Researcher: What is the target?

Modeller: A TorD/DmsD family molecular chaperone from Hippea. The site spans helices and loops, mixing aromatic and charged residues.

Researcher: The target sequence is: MDRPNTSPSFLAGRRAFSLDVKGLSVALGLCADLLFYPDEDIRQDLKNLFGLVNISTEEVEGLLEGLSLEDLQAHYIALFDVNRESIQCVPYESWWQKGRLMGDVAIELKDFYRSCGFDFNEDEFKMPADHVSLQIAFICRLLDEGMVDEACFMINKHTDWIGRLYSCVEQRSKIYGKLLRITLDLINDIKEGELCRRES

The starting binder, an 88-residue minibinder, is: EEEEEEDDEELIELFIDIFEIFIAKIVYKSYIKPGYDAEASKKRFLSLLEKILKKAGFSDETIQELLEEFYEEMNEALQKRREAEEEE

This is the structural model for those sequences.
């Protein structure tokens, strides 16, 4: 038995999915986890994500066909390793903005995260603040905390580069290309929805 | 003059960078994802590194030294995070 959909139509904003704020945050959180090094089996997380965005979960089996976890881990390294001389699909914003890692963008993002109450000590962790997975996870955190203006700022200022990452990745990986497509659609749904179309 | 040794050094530097990103992810996920098993993830990452180094032709002795160095670095990073929490 299907429950009636009492939510307002989101088609007027050209939204790709019919998700409320909570659903958007859960879906983005899965994307953030799935866009970083796969340290465990990802099948259930993929099925959960595809179910949320109304993509057939049968596609998960096709994307993972013949791939062990070790195969997927090696694929991730080959695709995203920033020290390879032939690297093209760098998962850090500063590279796409300035052609180098650890640029001013990473510093700006670290300061912004701290100003939002996210106490991230980069001196102890060498994770660049501009990694795609961290940016998406932080947007999810801001949405969950009700910090809508801050989430919209992140989306409007720090996610345009992800489209360029997607264009690179789709040529090289079905699974990560699909994940980035979904990520971009979710970001656009938030950007074009009532949350981020605020007036003075 | 060992071109092969320079290739090995570049491979090791490559995995050091990925390792640092991975350890930062493990620490971060330990804070935001209830039930995340960081120890299992560390072991799985070291197993992948060992497999790659064996395929690349490193000796068993060199591989064990590298695995120990990475393991010690991961434990140091987790210890530094725990100490920061205790101060506040």
């Amino acid at each position: 038995m299907d429950r009636p959909n009492t939510s307002p139509s989101f088609l007027a904003g050209r939204r790709a999915f019919s998700l409320d704020v909570k659903g958007l945050s859960v879906a983005l959180g899965l994307c953030a986890d799935l866009l970083f090094y796969p340290d465990e089996d990802i099948r259930q997380d993929l099925k959960n994500l595809f179910g949320l965005v109304n993509i057939s979960t049968e596609e998960v089996e096709g994307l993972l066909e013949g791939l062990s976890l070790e195969d997927l881990q090696a694929h991730y390294i080959a695709l995203f390793d920033v020290n390879r001389e032939s690297i093209q699909c760098v998962p850090y914003e500063s590279w796409w903005q300035k052609g180098r890692l650890m640029g001013d963008v990473a510093i700006e993002l670290k300061d912004f995260y701290r100003s939002c109450g996210f106490d991230f000590n980069e001196d102890e962790f060498k994770m660049p603040a501009d990694h795609v997975s961290l940016q998406i996870a932080f947007i999810c955190r801001l949405l969950d905390e009700g910090m809508v203006d801050e989430a919209c700022f992140m989306i409007n200022k720090h996610t345009d580069w992800i489209g360029r990452l997607y264009s690179c990745v789709e040529q090289r990986s079905k699974i990560y290309g699909k994940l980035l497509r979904i990520t971009l659609d979710l970001i656009n749904d938030i950007k074009e929805g009532e949350l981020c179309r605020r007036e003075s | 003059e060992e071109e092969e040794e320079e290739d090995d050094e570049e491979l090791i530097e490559l995995f050091i960078d990925i390792f640092e990103i991975f350890i930062a992810k493990i620490v971060y996920k330990s804070y935001i994802k209830p039930g995340y098993d960081a120890e299992a993830s560390k072991k799985r990452f070291l197993s992948l590194l060992e497999k790659i180094l064996k395929k690349a032709g490193f000796s068993d002795e060199t591989i064990q030294e590298l695995l120990e160095e990475f393991y010690e670095e991961m434990n140091e990073a987790l210890q530094k995070r725990r100490e920061a929490e205790e101060e506040e």

How are its substitutions judged?

Modeller: All structures and outcomes are computed predictions, not measurements. Each variant is compared with the reference, the best design so far, and is discarded unless it improves on it.

Researcher: Is F15L+D17R beneficial, detrimental or neutral?

Modeller: Predicted to be detrimental. In helix 1, F15 has no stable contact, while D17 hydrogen-bonds to target N83. The variant cannot be placed reliably, so the cause is unclear.

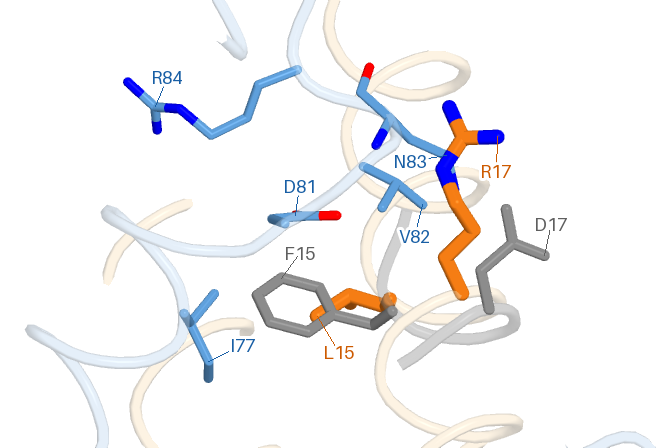
F15L+D17R overlaid on the earlier pose near target D81, N83 and R84, with old side chains gray, new ones orange and target residues blue. Only one of the repeated predictions is pictured each time, with dashes for its possible hydrogen bonds; a bond that most other predictions lack is treated as absent in the text.

Researcher: Is I18V+R44F favourable?

Modeller: No, it is modelled as unfavourable, with an uncertain pose. I18 touches target I77, and R44, in helix 2, hydrogen-bonds to target D39's backbone. Valine is shorter, and phenylalanine's ring cannot donate that bond; either could matter.

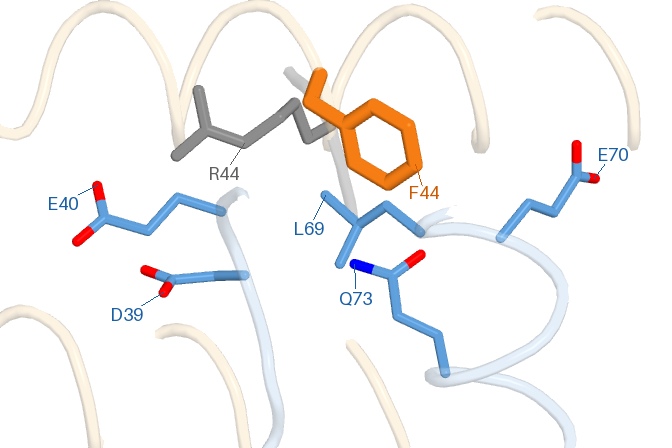
R44F near target D39 and E40.

Researcher: Should F15L+K25F be avoided?

Modeller: Yes, predicted binding drops, and no dependable pose emerges. K25 lies against target F36 and hydrogen-bonds to target Y37's backbone, so losing its amine may hurt.

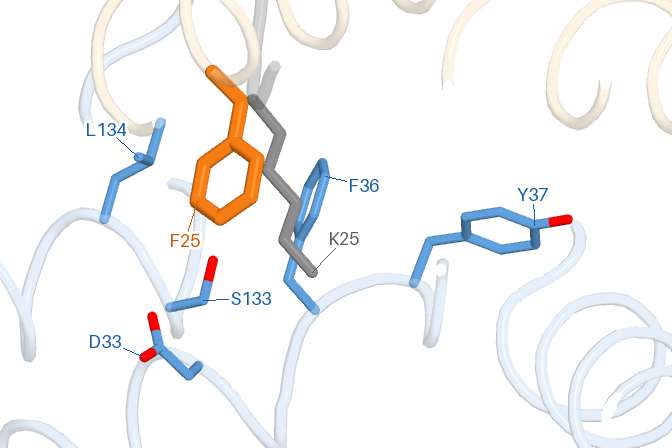
K25F near target D33, F36 and Y37.

Researcher: My colleague thinks I21L+A84R binds more poorly. True?

Modeller: No, it is predicted to bind more strongly and becomes the reference. I21 only grazes target F36, whereas leucine rests against target Y37 and Y76. In helix 3, arginine replaces an uninvolved alanine and forms salt bridges with target D119 and E124. Both plausibly help.

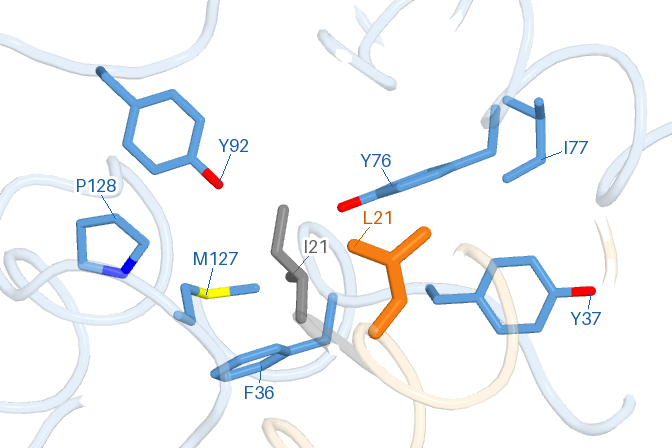
I21L near target F36, Y37 and Y76.

Researcher: How would you label F22Y+Y28P?

Modeller: Strongly detrimental in the prediction, with no trustworthy pose. F22 touches target D39, and Y28 meets target F36, F125 and A137. Proline removes that ring and probably disrupts helix 1.

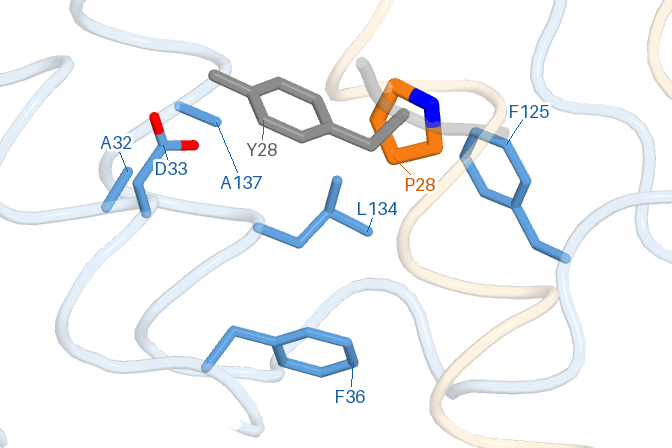
Y28P near target F36, F125 and A137.

Researcher: Does L21Y+K80Q favour binding?

Modeller: No, it is computed to be unfavourable. Tyrosine keeps target Y37 but trades Y76 for I77 and M127, while position 80 loses a faint contact with target E124. The binder shifts, perhaps to accommodate the ring, and loses contact with target F118 and R141.

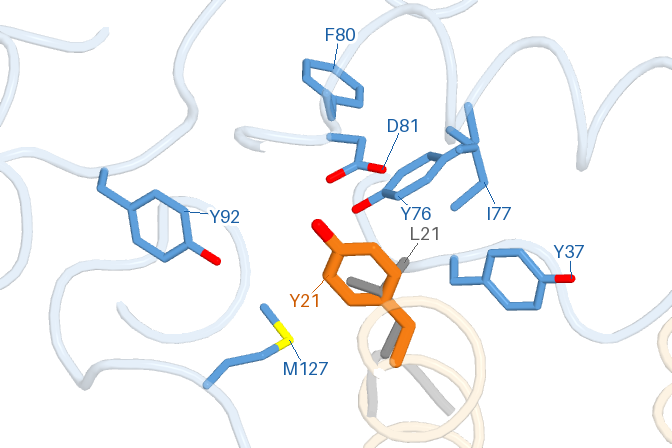
L21Y near target Y37, Y76, I77 and M127.

Researcher: Is L21V+Y31E one to avoid?

Modeller: Yes, predicted binding falls sharply and the placement is unreliable. Valine may be too short to reach target Y37 and Y76, and glutamate puts a charge where Y31's ring meets target F118.

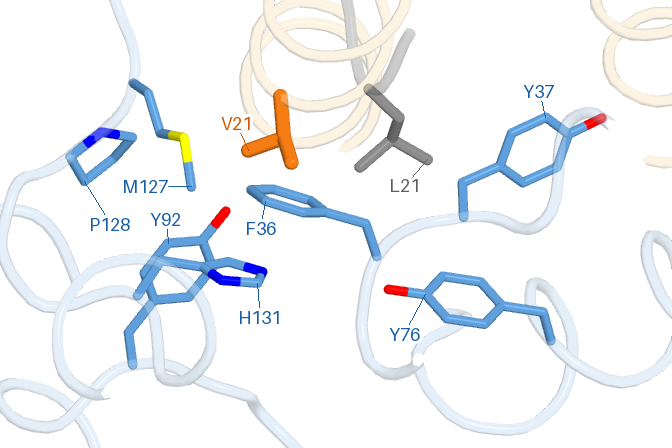
L21V near target Y37 and Y76.

Researcher: Would my colleague be right that I18S+I52Y binds less well?

Modeller: No, modelled binding is stronger, making this the reference. Serine keeps isoleucine's contacts with target Y37 and I77, and position 52 has no stable contact either way. Binder K25 gains a salt bridge with target D33 while binder D17 loses target N83. The substituted residues' own contacts don't explain the gain.

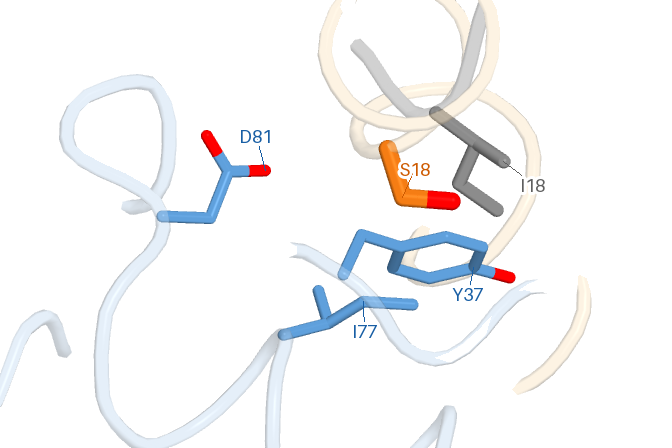
I18S near target Y37 and I77.

Researcher: Which label fits F15L+R84Y?

Modeller: Predicted to be strongly detrimental. Binder R84's salt bridges to target D119 and E124 vanish, and tyrosine finds no lasting partner. Position 15 goes from brushing target Q73 to touching D81 and V82 as the pose moves. Losing the charged anchor is a plausible cause.

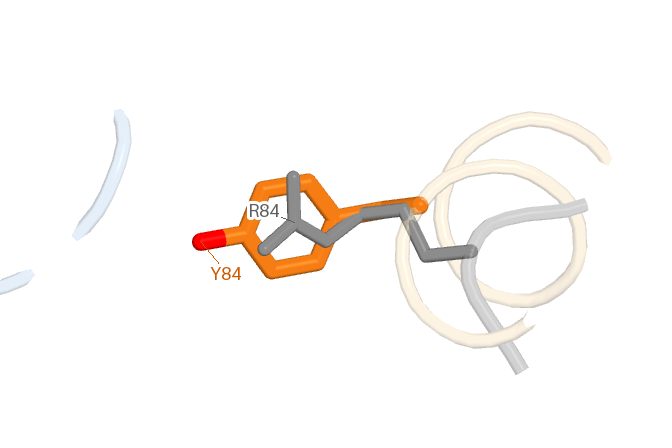
R84Y, with the old binder overlaid on the new pose and no target residue close enough to draw.

Researcher: Is Y28L+Y31F a favourable change?

Modeller: Yes, the prediction is favourable, and it becomes the reference. Leucine keeps target F36, exchanging D33 and A137 for S133. Phenylalanine keeps target F118 and F125 and adds close contact with A137, F138 and R141, hydrogen-bonding to R141 through the backbone. Without the hydroxyl, the ring seems to fit this largely hydrophobic patch better.

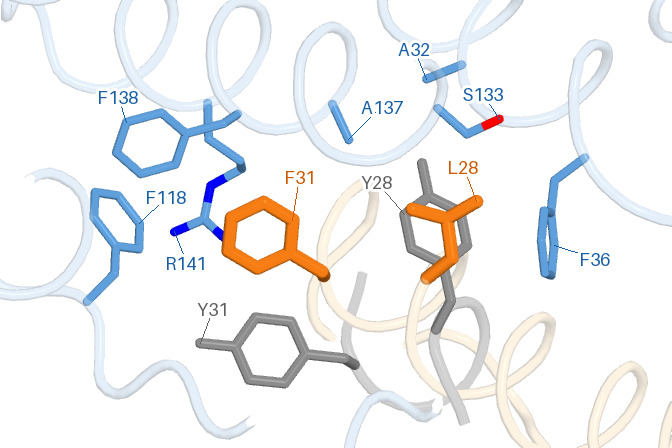
Y28L+Y31F near target F36, F118, A137, F138 and R141.

Researcher: Should we avoid K29M+E88L?

Modeller: Yes, binding is expected to drop. Methionine still touches target D33 but cannot keep K29's salt bridges to target D39 and E40, the likely cost. Terminal position 88 has no stable contact in either form.

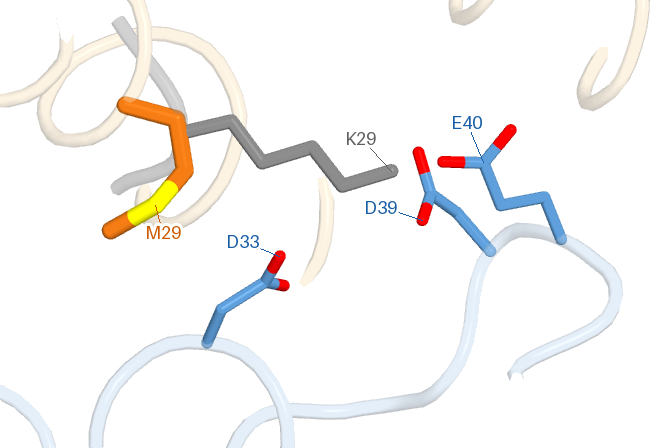
K29M near target D33, D39 and E40.

Researcher: My colleague expects weaker binding from F31Y+Y52K. Do you agree?

Modeller: Yes, the prediction agrees. Restoring the hydroxyl at 31 loses contact with target F125, while position 52 only skims target E70 either way. That supports phenylalanine at 31, though neither substitution is isolated.

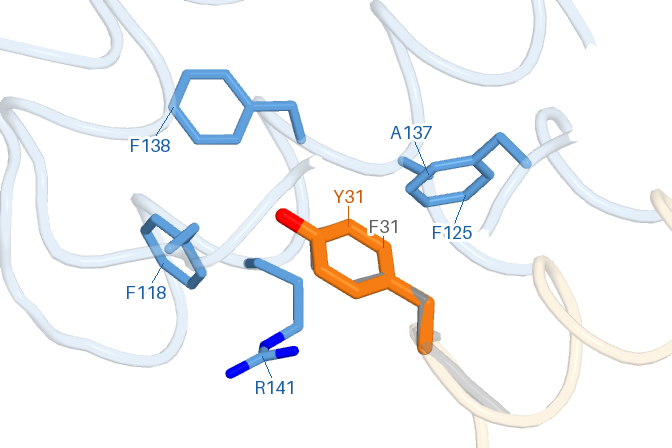
F31Y near target F118, F125 and F138.

Researcher: What is the label for E20Q+A24G?

Modeller: Predicted to be beneficial, so it is the new reference. Glutamine replaces a salt bridge to target K126 with a hydrogen bond. A24 presses against target F36 and K126, whereas glycine only brushes them, F125 and M127. Removing the methyl may let helix 1 settle better; binder L21 regains target Y76.

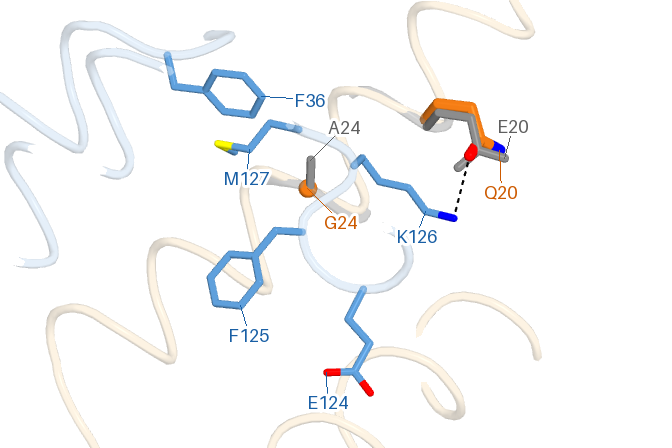
E20Q+A24G near target F36, F125, K126 and M127.

Researcher: Does V27A+R81L help?

Modeller: No, it is modelled as unfavourable. Alanine keeps target F125 but loses E124. Leucine at 81 gives up arginine's contact with target F125 and only grazes E124. Both shorter side chains probably leave this target loop less well covered.

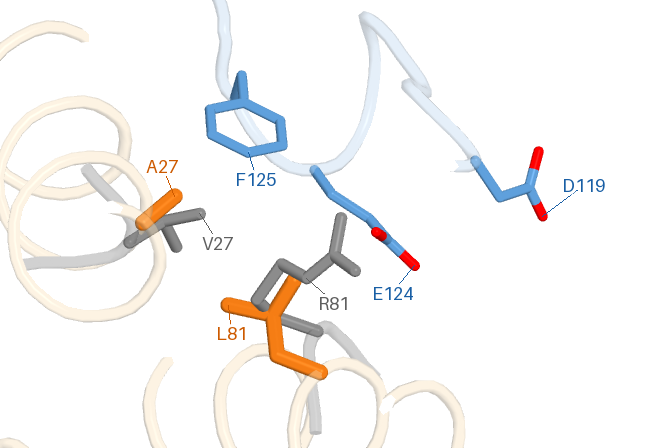
V27A+R81L near target E124 and F125.

Researcher: Is D17R+I32L best avoided?

Modeller: Yes, computed binding drops. Arginine turns a repulsion with target D81 into a salt bridge, but sacrifices D17's bridge to target R84. Leucine keeps target D33 and A137, trading G29 and A32 for C140. Either the lost bridge or the altered fit could be responsible.

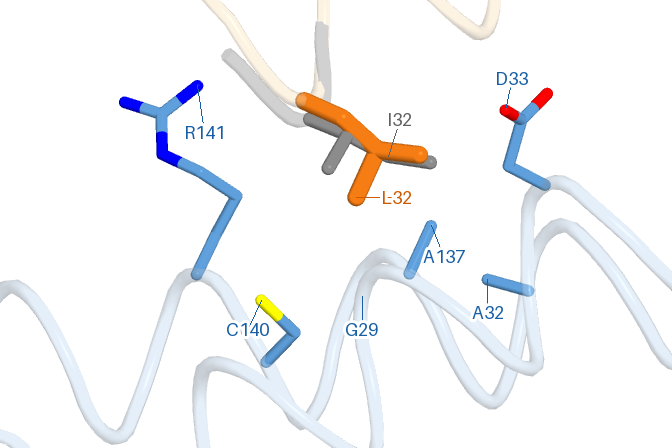
I32L near target G29, A32, A137 and C140.

Researcher: Is my colleague right to think L21W+G24L binds more poorly?

Modeller: Yes, much more poorly in the prediction. Tryptophan keeps leucine's contacts and adds target D81, while L24 presses on target F36 and F125. But binder Q20 loses its hydrogen bond to target K126, and binder I23 loses touch with that lysine, suggesting the added bulk props the helix away.

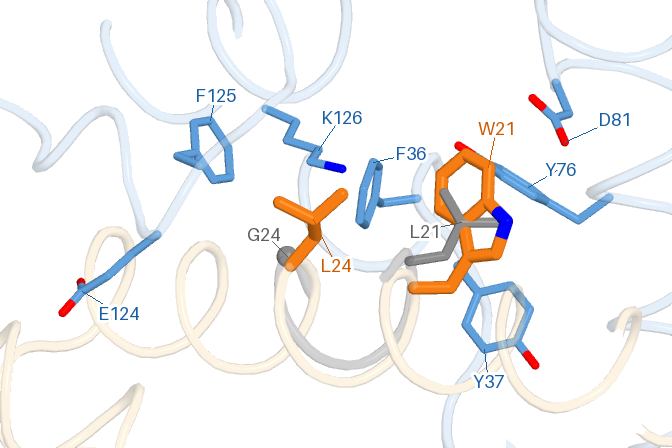
L21W+G24L near target F36, Y37, F125 and K126.

Researcher: Which design is best overall?

Modeller: The one carrying I18S+E20Q+I21L+A24G+Y28L+Y31F+I52Y+A84R, predicted to bind far better than the start, with a confidently modelled interface.

Its sequence is: EEEEEEDDEELIELFIDSFQLFIGKIVLKSFIKPGYDAEASKKRFLSLLEKYLKKAGFSDETIQELLEEFYEEMNEALQKRREREEEE

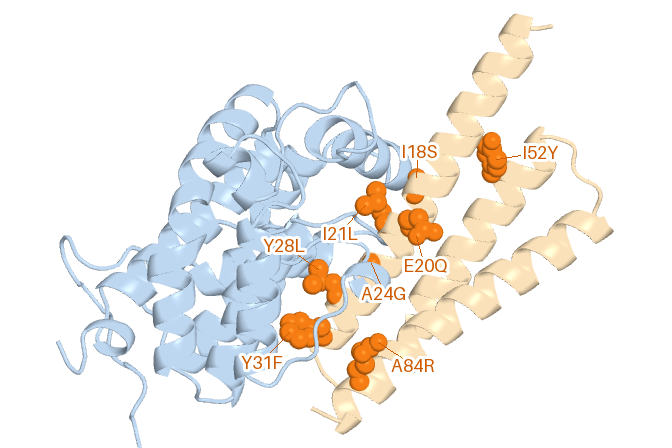
The final complex, target pale blue and binder pale orange, with side chains that differ from the start as orange spheres.

Researcher: So what does this target want from a binder?

Modeller: The predictions favour a closely fitting hydrophobic face on helix 1: leucine at 21 against target F36, Y37, Y76 and I77, leucine at 28 against target F36 and L134, and phenylalanine at 31 among target F118, F125 and F138. Binder V27 and I32 extend that face, with glycine at 24 leaving room and glutamine at 20 bonding to target K126.

Around it, they favour positive charges: binder K25, K29 and R44 for the target's acidic D33, D39 and E40, and binder R84 for target D119 and E124.

Since substitutions come in pairs, individual credit remains an inference. Still, the predictions argue against removing those charges, putting proline in helix 1, using valine or aromatics at 21, adding bulk at 24, or placing a hydroxyl or charge at 31.